# Side-chain changes in a minibinder against a DNA repair methyltransferase

The target was methylated-DNA--protein-cysteine methyltransferase from Bacilli, a protein that repairs alkylated guanine in DNA. Its binding site combined helices and loops, mixing lysines with small and polar residues.

Target sequence: MEYKSYYDSPVGRLELLSDGVSLTAVLFENQQGDGTREENTSLAIFREATQWLDAYFKGDNPEITIPLKPTGSHFQQCVWNELRQVPYGTLTTYGAIAKKVGKVLDKPKMSAQAVGGAVGSNPLSIIVPCHRVVGKTGSLTGFGGTINNKIKLLELENIDMSKLYIPKHSTKP

Starting binder, 64 residues: SREEELKELVEEFLQTDPFLQKLNKLIKAGDPRWREEAAKFPDYADYFNDDEIAAVKELIRMNQ

Predicted complex (target, then binder):
């Protein structure tokens, strides 16, 4: 059984999903599906997630102690695990993540393009910080949410936005 | 040599790179649609690292 709850935020109303024990998704409005899941705002996991989000949106760097269980392939899980290591207030690139994932999977020429697909498919937005990944030239692309929301998250984290740009053509999945 | 390095990059990235794999599959099949797929490369460039870009360009060059 999958449960849902909502969180009103500066980046819109987020949909939170859980299996009852672990957080399985944090979705921007453009990623939200139908309303067939059972709403249950009283679950401990949703209170923990709400507390984390409250601290994050106040500008804090809260520790992630919430059990996370994103659904995906082994490759996707490896990519998302590396995303969790990207520190608050810092940026990385698809190539840098690919290098790390390549070491984990013993594939020294891991495709940054393949990694970009997995980054864009991250089901745990914000908590697993896919917004901290940019193109090698500073392009704000590959984000599963909107570019405006990516900018808001990066500004909240005090990222120097002067080196970043909105690409002329969107290539996100 | 640089030419040998580029060919090695192509072979290595064919193991993991979906764009290069799709392009190579069409080329090996003699399917002229590989040129249409190659034209999509600029749309993906933000995801690619320098070695990937070099590999894509070399595969295209080898089959022009």
């Amino acid at each position: 059984m999958e449960y849902k709850s909502y969180y009103d935020s500066p980046v819109g109303r987020l949909e939170l999903l859980s299996d009852g024990v672990s957080l399985t998704a944090v979705l921007f409005e453009n990623q939200q599906g139908d309303g067939t899941r059972e709403e249950n705002t009283s679950l401990a996991i949703f209170r923990e997630a709400t507390q984390w989000l409250d601290a994050y949106f106040k500008g804090d760097n809260p520790e992630i102690t919430i059990p996370l269980k994103p659904t995906g392939s082994h490759f996707q899980q490896c990519v998302w695990n590396e995303l969790r290591q990207v520190p608050y207030g810092t940026l990385t690139t698809y190539g840098a993540i690919a290098k790390k994932v390549g070491k984990v999977l013993d594939k020294p020429k891991m495709s940054a393009q393949a990694v970009g697909g997995a980054v864009g498919s991250n089901p745990l937005s914000i908590i697993v910080p896919c917004h901290r990944v940019v193109g090698k030239t500073g392009s704000l692309t590959g984000f599963g949410g909107t570019i405006n929301n990516k900018i808001k998250l990066l500004e909240l984290e005090n990222i120097d936005m002067s080196k970043l740009y909105i690409p002329k053509h969107s290539t996100k999945p | 040599s640089r030419e040998e390095e580029l060919k090695e990059l192509v072979e290595e990235f064919l193991q993991t790179d979906p764009f290069l794999q799709k392009l190579n599959k069409l080329i090996k099949a003699g399917d002229p649609r590989w040129r249409e797929e190659a034209a999509k490369f600029p749309d993906y460039a933000d995801y690619f690292n320098d070695d990937e870009i070099a590999a894509v360009k070399e595969l295209i060059r080898m089959n022009q």

All structures and binding outcomes described here were predicted by computer rather than measured.

In the starting model, the binder's first, second and fourth helices gathered around the target stretch from K109 to A114. Its third helix reached toward target Y94, S139, G142 and T171. Each variant was made from, and compared with, the best design so far, called the working design. Positions up to 64 below belong to the binder, and higher numbers to the target.

## F to Y at position 13

For the variant with F to Y at position 13, binding was expected to be stronger than the starting design's. In the first helix, phenylalanine had rested against target K109 and S111, and tyrosine did the same. Tyrosine keeps the ring and adds a hydroxyl, which may have suited these polar neighbors, but the contacts did not explain the gain. Y13 was carried forward.

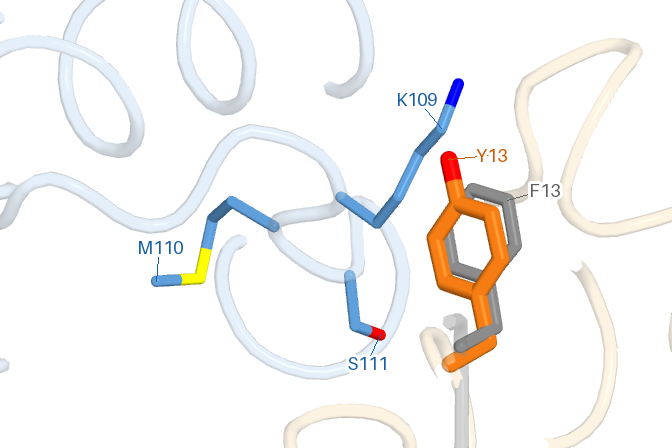
F to Y at binder position 13, with the old side chain in gray, the new one in orange, and target K109, M110 and S111 in blue. Each close-up shows one of several predicted models, with close polar atoms joined by dashes; the discussion ignores those that don't recur across predictions.

## D to Y at position 51

Relative to the working design, D to Y at position 51 was predicted to disfavor complex formation. The aspartate, in the fourth helix, had formed a salt bridge with target K109, whereas the uncharged tyrosine only lay against that lysine. Binder T16 also lost its hydrogen bonds to the target backbone. New hydrogen bonds from binder Y13 and D43 apparently did not make up for these losses, and D51 stayed.

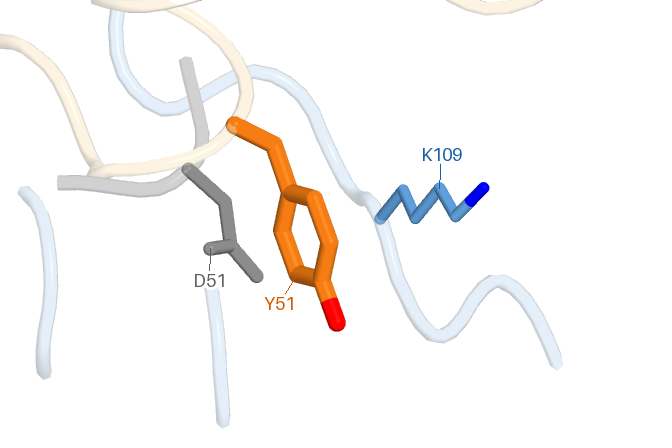
D to Y at binder position 51, beside target K109.

## D to Y at position 43 and F to M at position 48

With D to Y at position 43 and F to M at position 48, predicted binding improved greatly. In the third helix, D43 had only grazed target H169 and T171, while the tyrosine settled against H169. In the following loop, methionine took over phenylalanine's contact with target Q113. Nearby, binder Y44 gained contact with Q113, D46 with T141, and Y47 with G116.

An aromatic ring offers histidine a broad surface, and a flexible methionine may have let the neighboring helix fit more closely. Neither change was tried alone, so the credit could not be divided. Both entered the working design.

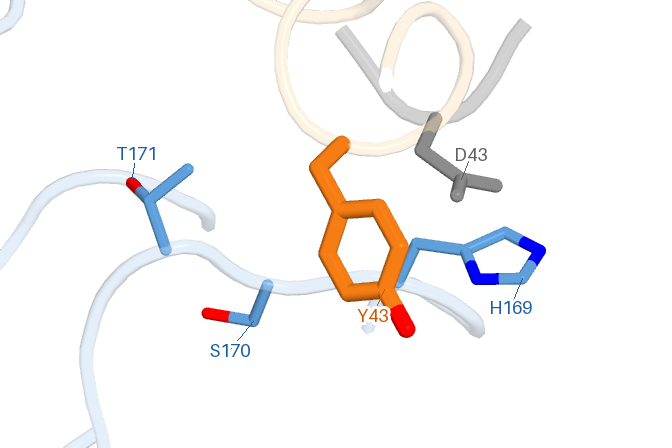
D to Y at binder position 43, with target H169, S170 and T171.

## P to S at position 18

Swapping P to S at position 18 gave a weaker binder in the prediction. Proline, at the start of the second helix, had nestled against target Q113 and A114. Serine instead hydrogen-bonded to Q113 through both its backbone and its side chain. Such bonds must compete with water, and they may have been worth less than proline's nonpolar surface and rigidity. P18 was retained.

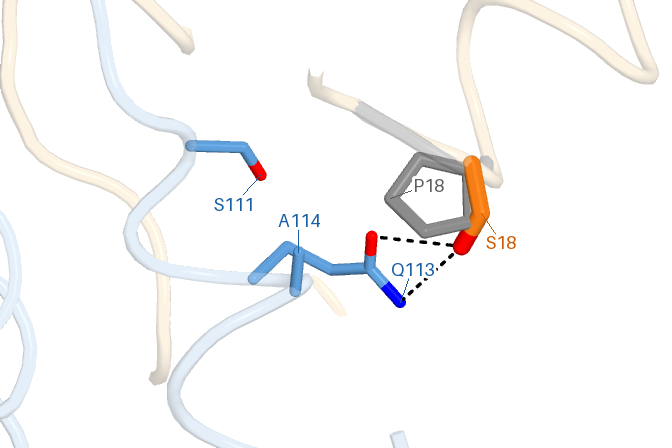
P to S at binder position 18, with target S111, Q113 and A114.

## P to A at position 42 and E to Q at position 52

Bearing P to A at position 42 and E to Q at position 52, the binder was predicted to bind far less strongly. In the third helix, alanine gave up proline's contact with target H169. In the fourth, E52 had hydrogen-bonded to target S111 and to the backbone of A112 and Q113. Glutamine kept the bonds to S111 and A112, but lost the one to Q113 and the close packing.

A carboxylate can accept hydrogen bonds on both oxygens, so it plausibly suited this run of backbone NH groups better than an amide did. The paired changes left the cause uncertain, and neither was kept.

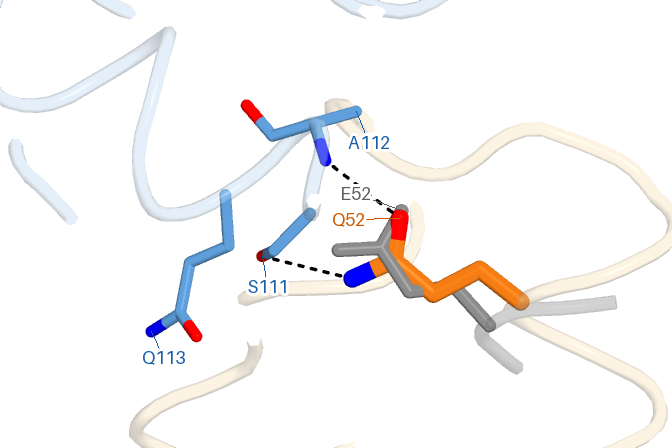
E to Q at binder position 52, with target S111, A112 and Q113.

## T to Y at position 16 and Y to T at position 44

For the variant with T to Y at position 16 and Y to T at position 44, expected binding was much weaker than the working design's. T16, in the first helix, had touched target K107 and M110 and hydrogen-bonded to the backbone of K109 and S111. Tyrosine kept only the K107 contact, probably because its hydroxyl sat too far out to replace threonine's.

In the third helix, the short T44 scarcely reached target Q113 and T171, against which Y44 had rested. Binder D46 also traded S139 and T141 for G135 and K136. Either change could have been responsible, and both were dropped.

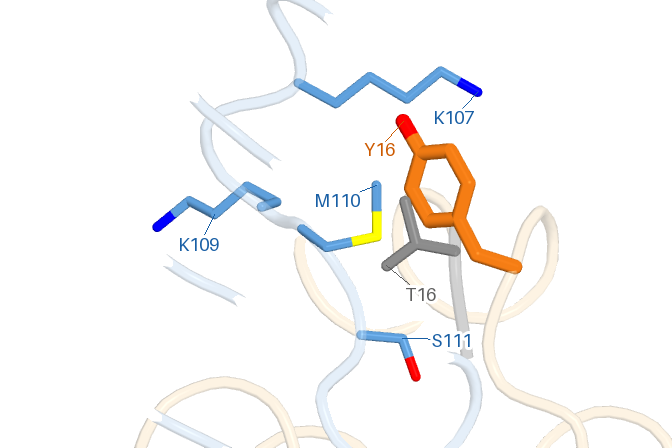
T to Y at binder position 16, with target K107, K109, M110 and S111.

## N to E at position 49

Relative to the working design, N to E at position 49 seemed to favor complex formation in the model. This loop asparagine had only brushed target A112, whereas the longer glutamate reached G95 on a target helix. Binder T16 also gained packing against S111. The added reach may have helped, as may a negative charge near a lysine-rich surface, although no new salt bridge appeared. E49 joined the working design.

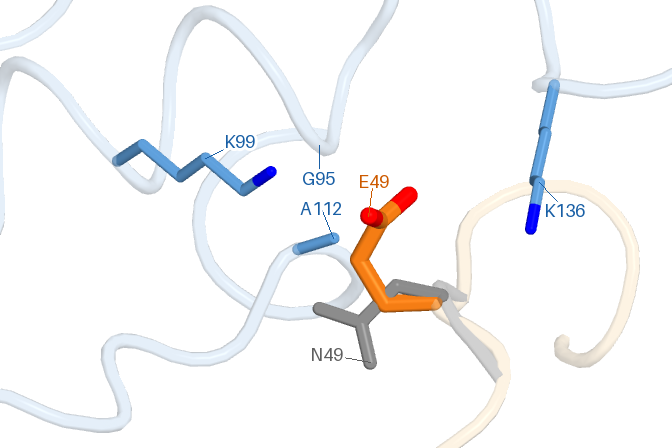
N to E at binder position 49, with target G95, K99, A112 and K136.

## M to Q at position 48

With M to Q at position 48, computed binding suffered badly. Methionine had leaned on target Q113, but glutamine found no lasting partner. The binder shifted on the target, and Y43 lost touch with S170, as did D46 with T141. Glutamine is about as long as methionine, which suggested that this loop position needed the nonpolar character shared by methionine and the original phenylalanine. M48 remained.

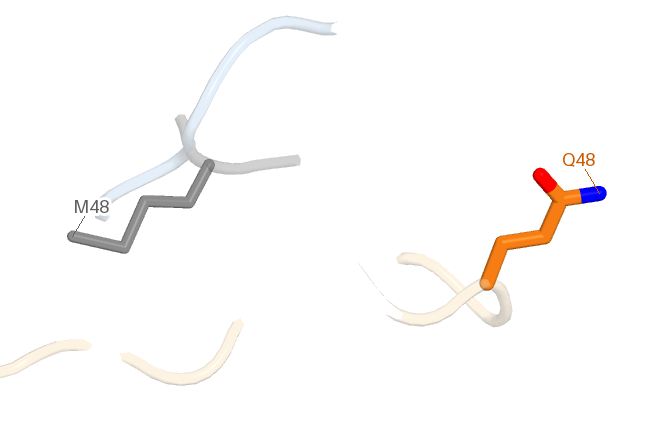
M to Q at binder position 48, with the old binder laid onto the new pose and no target residue close enough to draw.

## P to T at position 42

With P to T swapped in at position 42, the binder was predicted to bind much like the working design. Threonine met target H169 as proline had, and the loss of packing between T16 and S111 and between Y43 and S170 carried no evident cost. Proline's ring therefore seemed dispensable here, but the change offered no advantage and was not adopted.

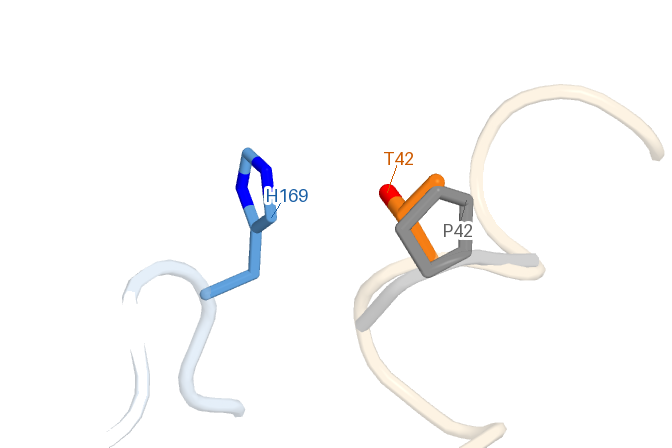
P to T at binder position 42, beside target H169.

## F to R at position 19 and E to R at position 52

Carrying F to R at position 19 and E to R at position 52, the binder was expected to bind far more weakly. F19, in the second helix, had made a backbone hydrogen bond to target Q113, and E52 had held S111 through Q113. The variant could not be placed reliably on the target, so its contacts were unknown. Arginine at 52 put a long, positive hydrogen-bond donor where an acceptor had been, a likely mismatch, though R19 may also have contributed. Both changes were discarded.

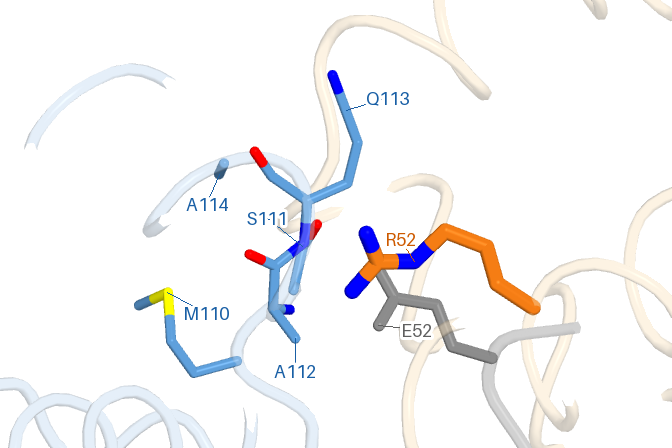
E to R at binder position 52, with the variant laid onto the earlier design's pose beside target M110 through A114.

## Y to W at position 47

For the variant with Y to W at position 47, predicted binding was far weaker than the working design's. From the third helix, Y47 had fitted among target Y94, Q113, G116, T141 and G142 while hydrogen-bonding to T171. Tryptophan kept those packing partners but lost the hydrogen bond, and binder F19, P42 and Y43 each lost contact as well. The larger ring system, lacking a hydroxyl, may have disturbed the surrounding fit. Y47 was kept.

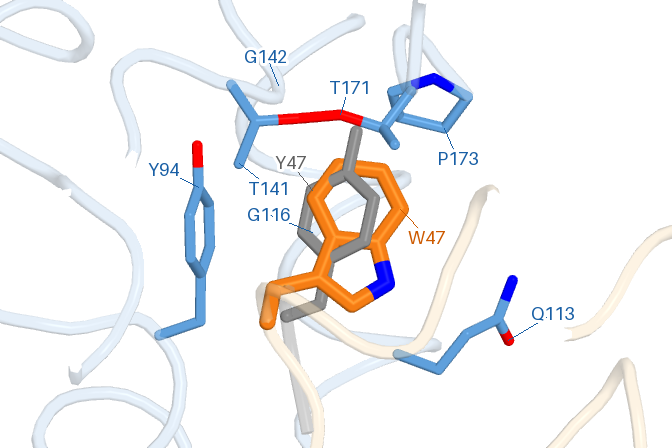
Y to W at binder position 47, with target Y94, Q113, G116, T141, G142, T171 and P173.

## Y to G at position 13

Compared with the working design, Y to G at position 13 strongly disfavored the modelled complex. Glycine had no side chain to lay against target K109 and S111. Its neighbors lost ground too: E12 no longer touched K109, and T16 lost both K107 and its bond to the K109 backbone. Besides removing the ring, glycine may have loosened the first helix. Y13 stayed.

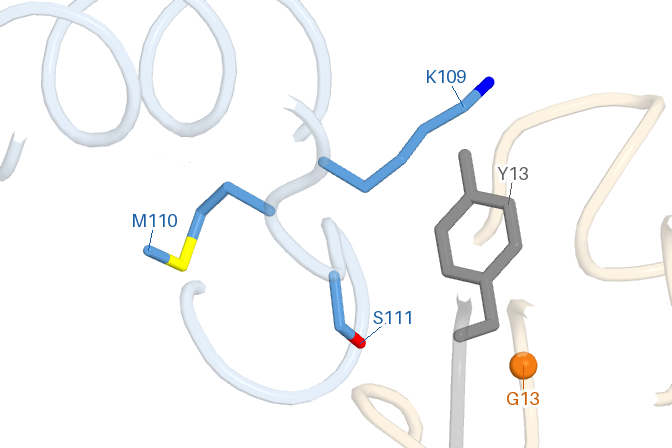
Y to G at binder position 13, with target K109, M110 and S111.

## D to P at position 51

With D to P at position 51, predicted binding fell sharply. The aspartate had paired with target K109, but no trustworthy arrangement of the complex emerged for the variant. Proline removed the charge, as tyrosine had, and its constrained backbone may also have distorted the fourth helix beside binder E52. That could explain the heavier penalty. The change was rejected.

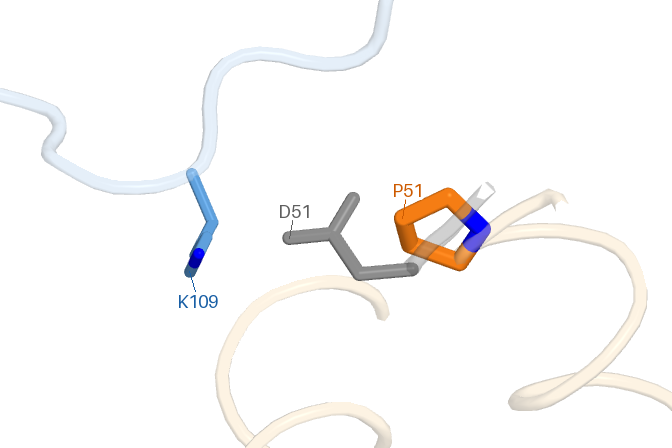
D to P at binder position 51, with the variant laid onto the earlier design's pose beside target K109.

## M to R at position 62

Swapping M to R at position 62 left the binder about level with the working design in predicted affinity. Neither side chain, near the end of the fourth helix, made consistent contact with the target, which probably explained why a new charge mattered so little. M62 was left in place.

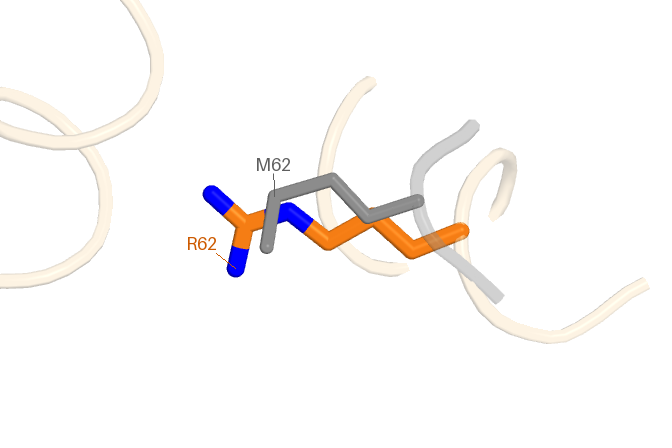
M to R at binder position 62, with no target residue near enough to draw.

## F to L at position 19

Bearing F to L at position 19, the binder bound with roughly unchanged strength in the prediction. Its hydrogen bond to target Q113 came from the backbone, which leucine supplied just as phenylalanine had. The aromatic ring thus appeared unnecessary, at least when another hydrophobic side chain replaced it. The working design kept F19.

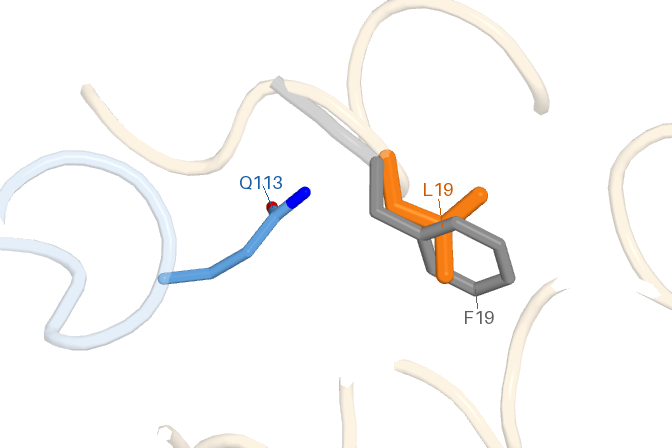
F to L at binder position 19, beside target Q113.

## Y to F at position 44

For the variant with Y to F at position 44, binding was expected to be on par with the working design's. Phenylalanine still lay against target Q113 and T171, suggesting that the hydroxyl added little. Binder D17 lost its hydrogen bond to S111 without an apparent penalty. The change was not carried forward.

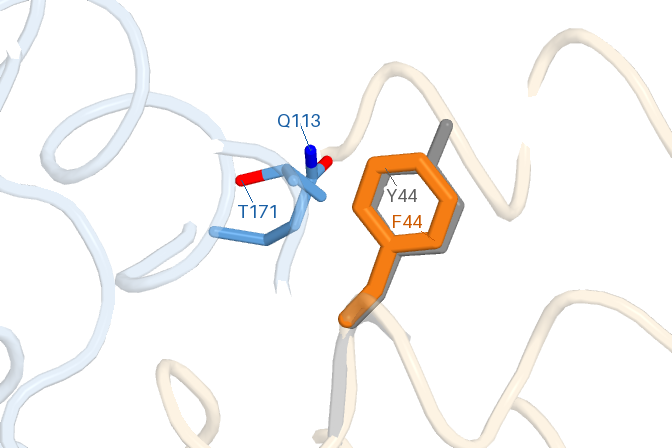
Y to F at binder position 44, with target Q113 and T171.

## Y to N at position 44

Relative to the working design, Y to N at position 44 was predicted to disfavor complex formation. Asparagine reached target Q113 but not T171. Binder P42 and Y43 also parted from H169 and S170, respectively, although Y47 gained contacts. Set beside the phenylalanine result, this suggested that a ring at 44 helped seat the third helix in a way a small polar side chain could not. Y44 was retained.

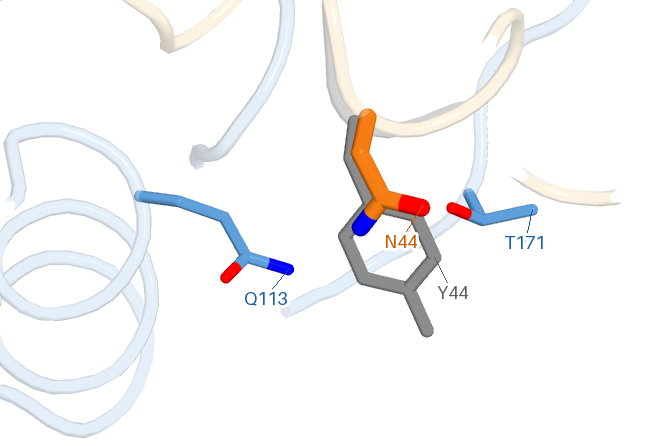
Y to N at binder position 44, with target Q113 and T171.

## E to T at position 52

With E to T at position 52, computed binding suffered greatly. Threonine kept none of glutamate's hold on target S111, A112 and Q113, and binder T16, P42 and Y44 lost packing too. It was probably too short to reach the target backbone, and it lacked the charge. This single change supported the importance of E52 that the paired variants had only suggested, and the glutamate stayed.

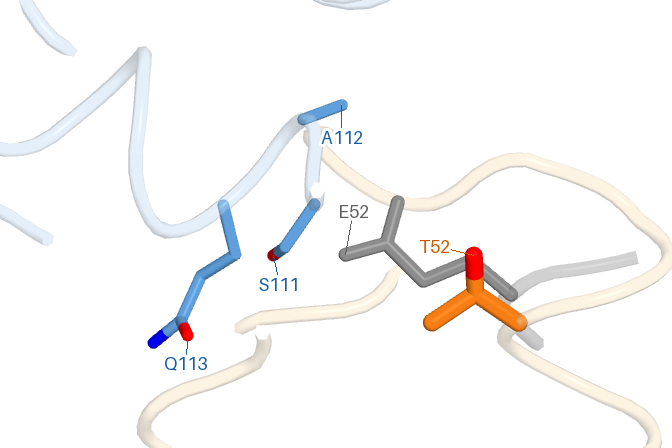
E to T at binder position 52, with target S111, A112 and Q113.

## The resulting design

The best design overall combined F to Y at position 13, D to Y at position 43, F to M at position 48 and N to E at position 49. It was predicted to bind far better than the starting binder, and its interface was modelled with confidence.

Final sequence: SREEELKELVEEYLQTDPFLQKLNKLIKAGDPRWREEAAKFPYYADYMEDDEIAAVKELIRMNQ

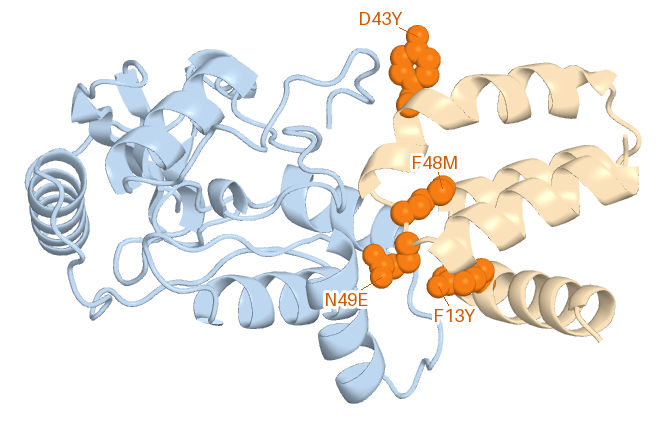
The whole final complex, with the target in pale blue, the binder in pale orange, and side chains that differ from the start as orange spheres.

## What this target wants from a binder

Along target K109 to A114, the predictions favored glutamate at binder position 52 to accept backbone hydrogen bonds, and aspartate at 51 to pair with K109. They also favored tyrosine at 13 and proline at 18 for packing. Threonine at 16 bonded to the same stretch of backbone, although it was never changed alone.

Across the rest of the site, the predictions favored tyrosine at 47, an aromatic ring at 44, a nonpolar side chain at 48 and glutamate at 49. Tyrosine at 43 and methionine at 48 were favored as a pair. Binder D46 and D50 engaged target S139 and K136, respectively, but went untested. Positions 19, 42 and 62 tolerated leucine, threonine and arginine, in that order.

The predictions argued against removing the acids at 51 and 52, stripping the rings from 13 or 44, enlarging 47, or putting polar side chains at 18 or 48. Even replacements of similar size or chemistry could be costly, so each was best judged by what happened to its neighbors' contacts as well as its own.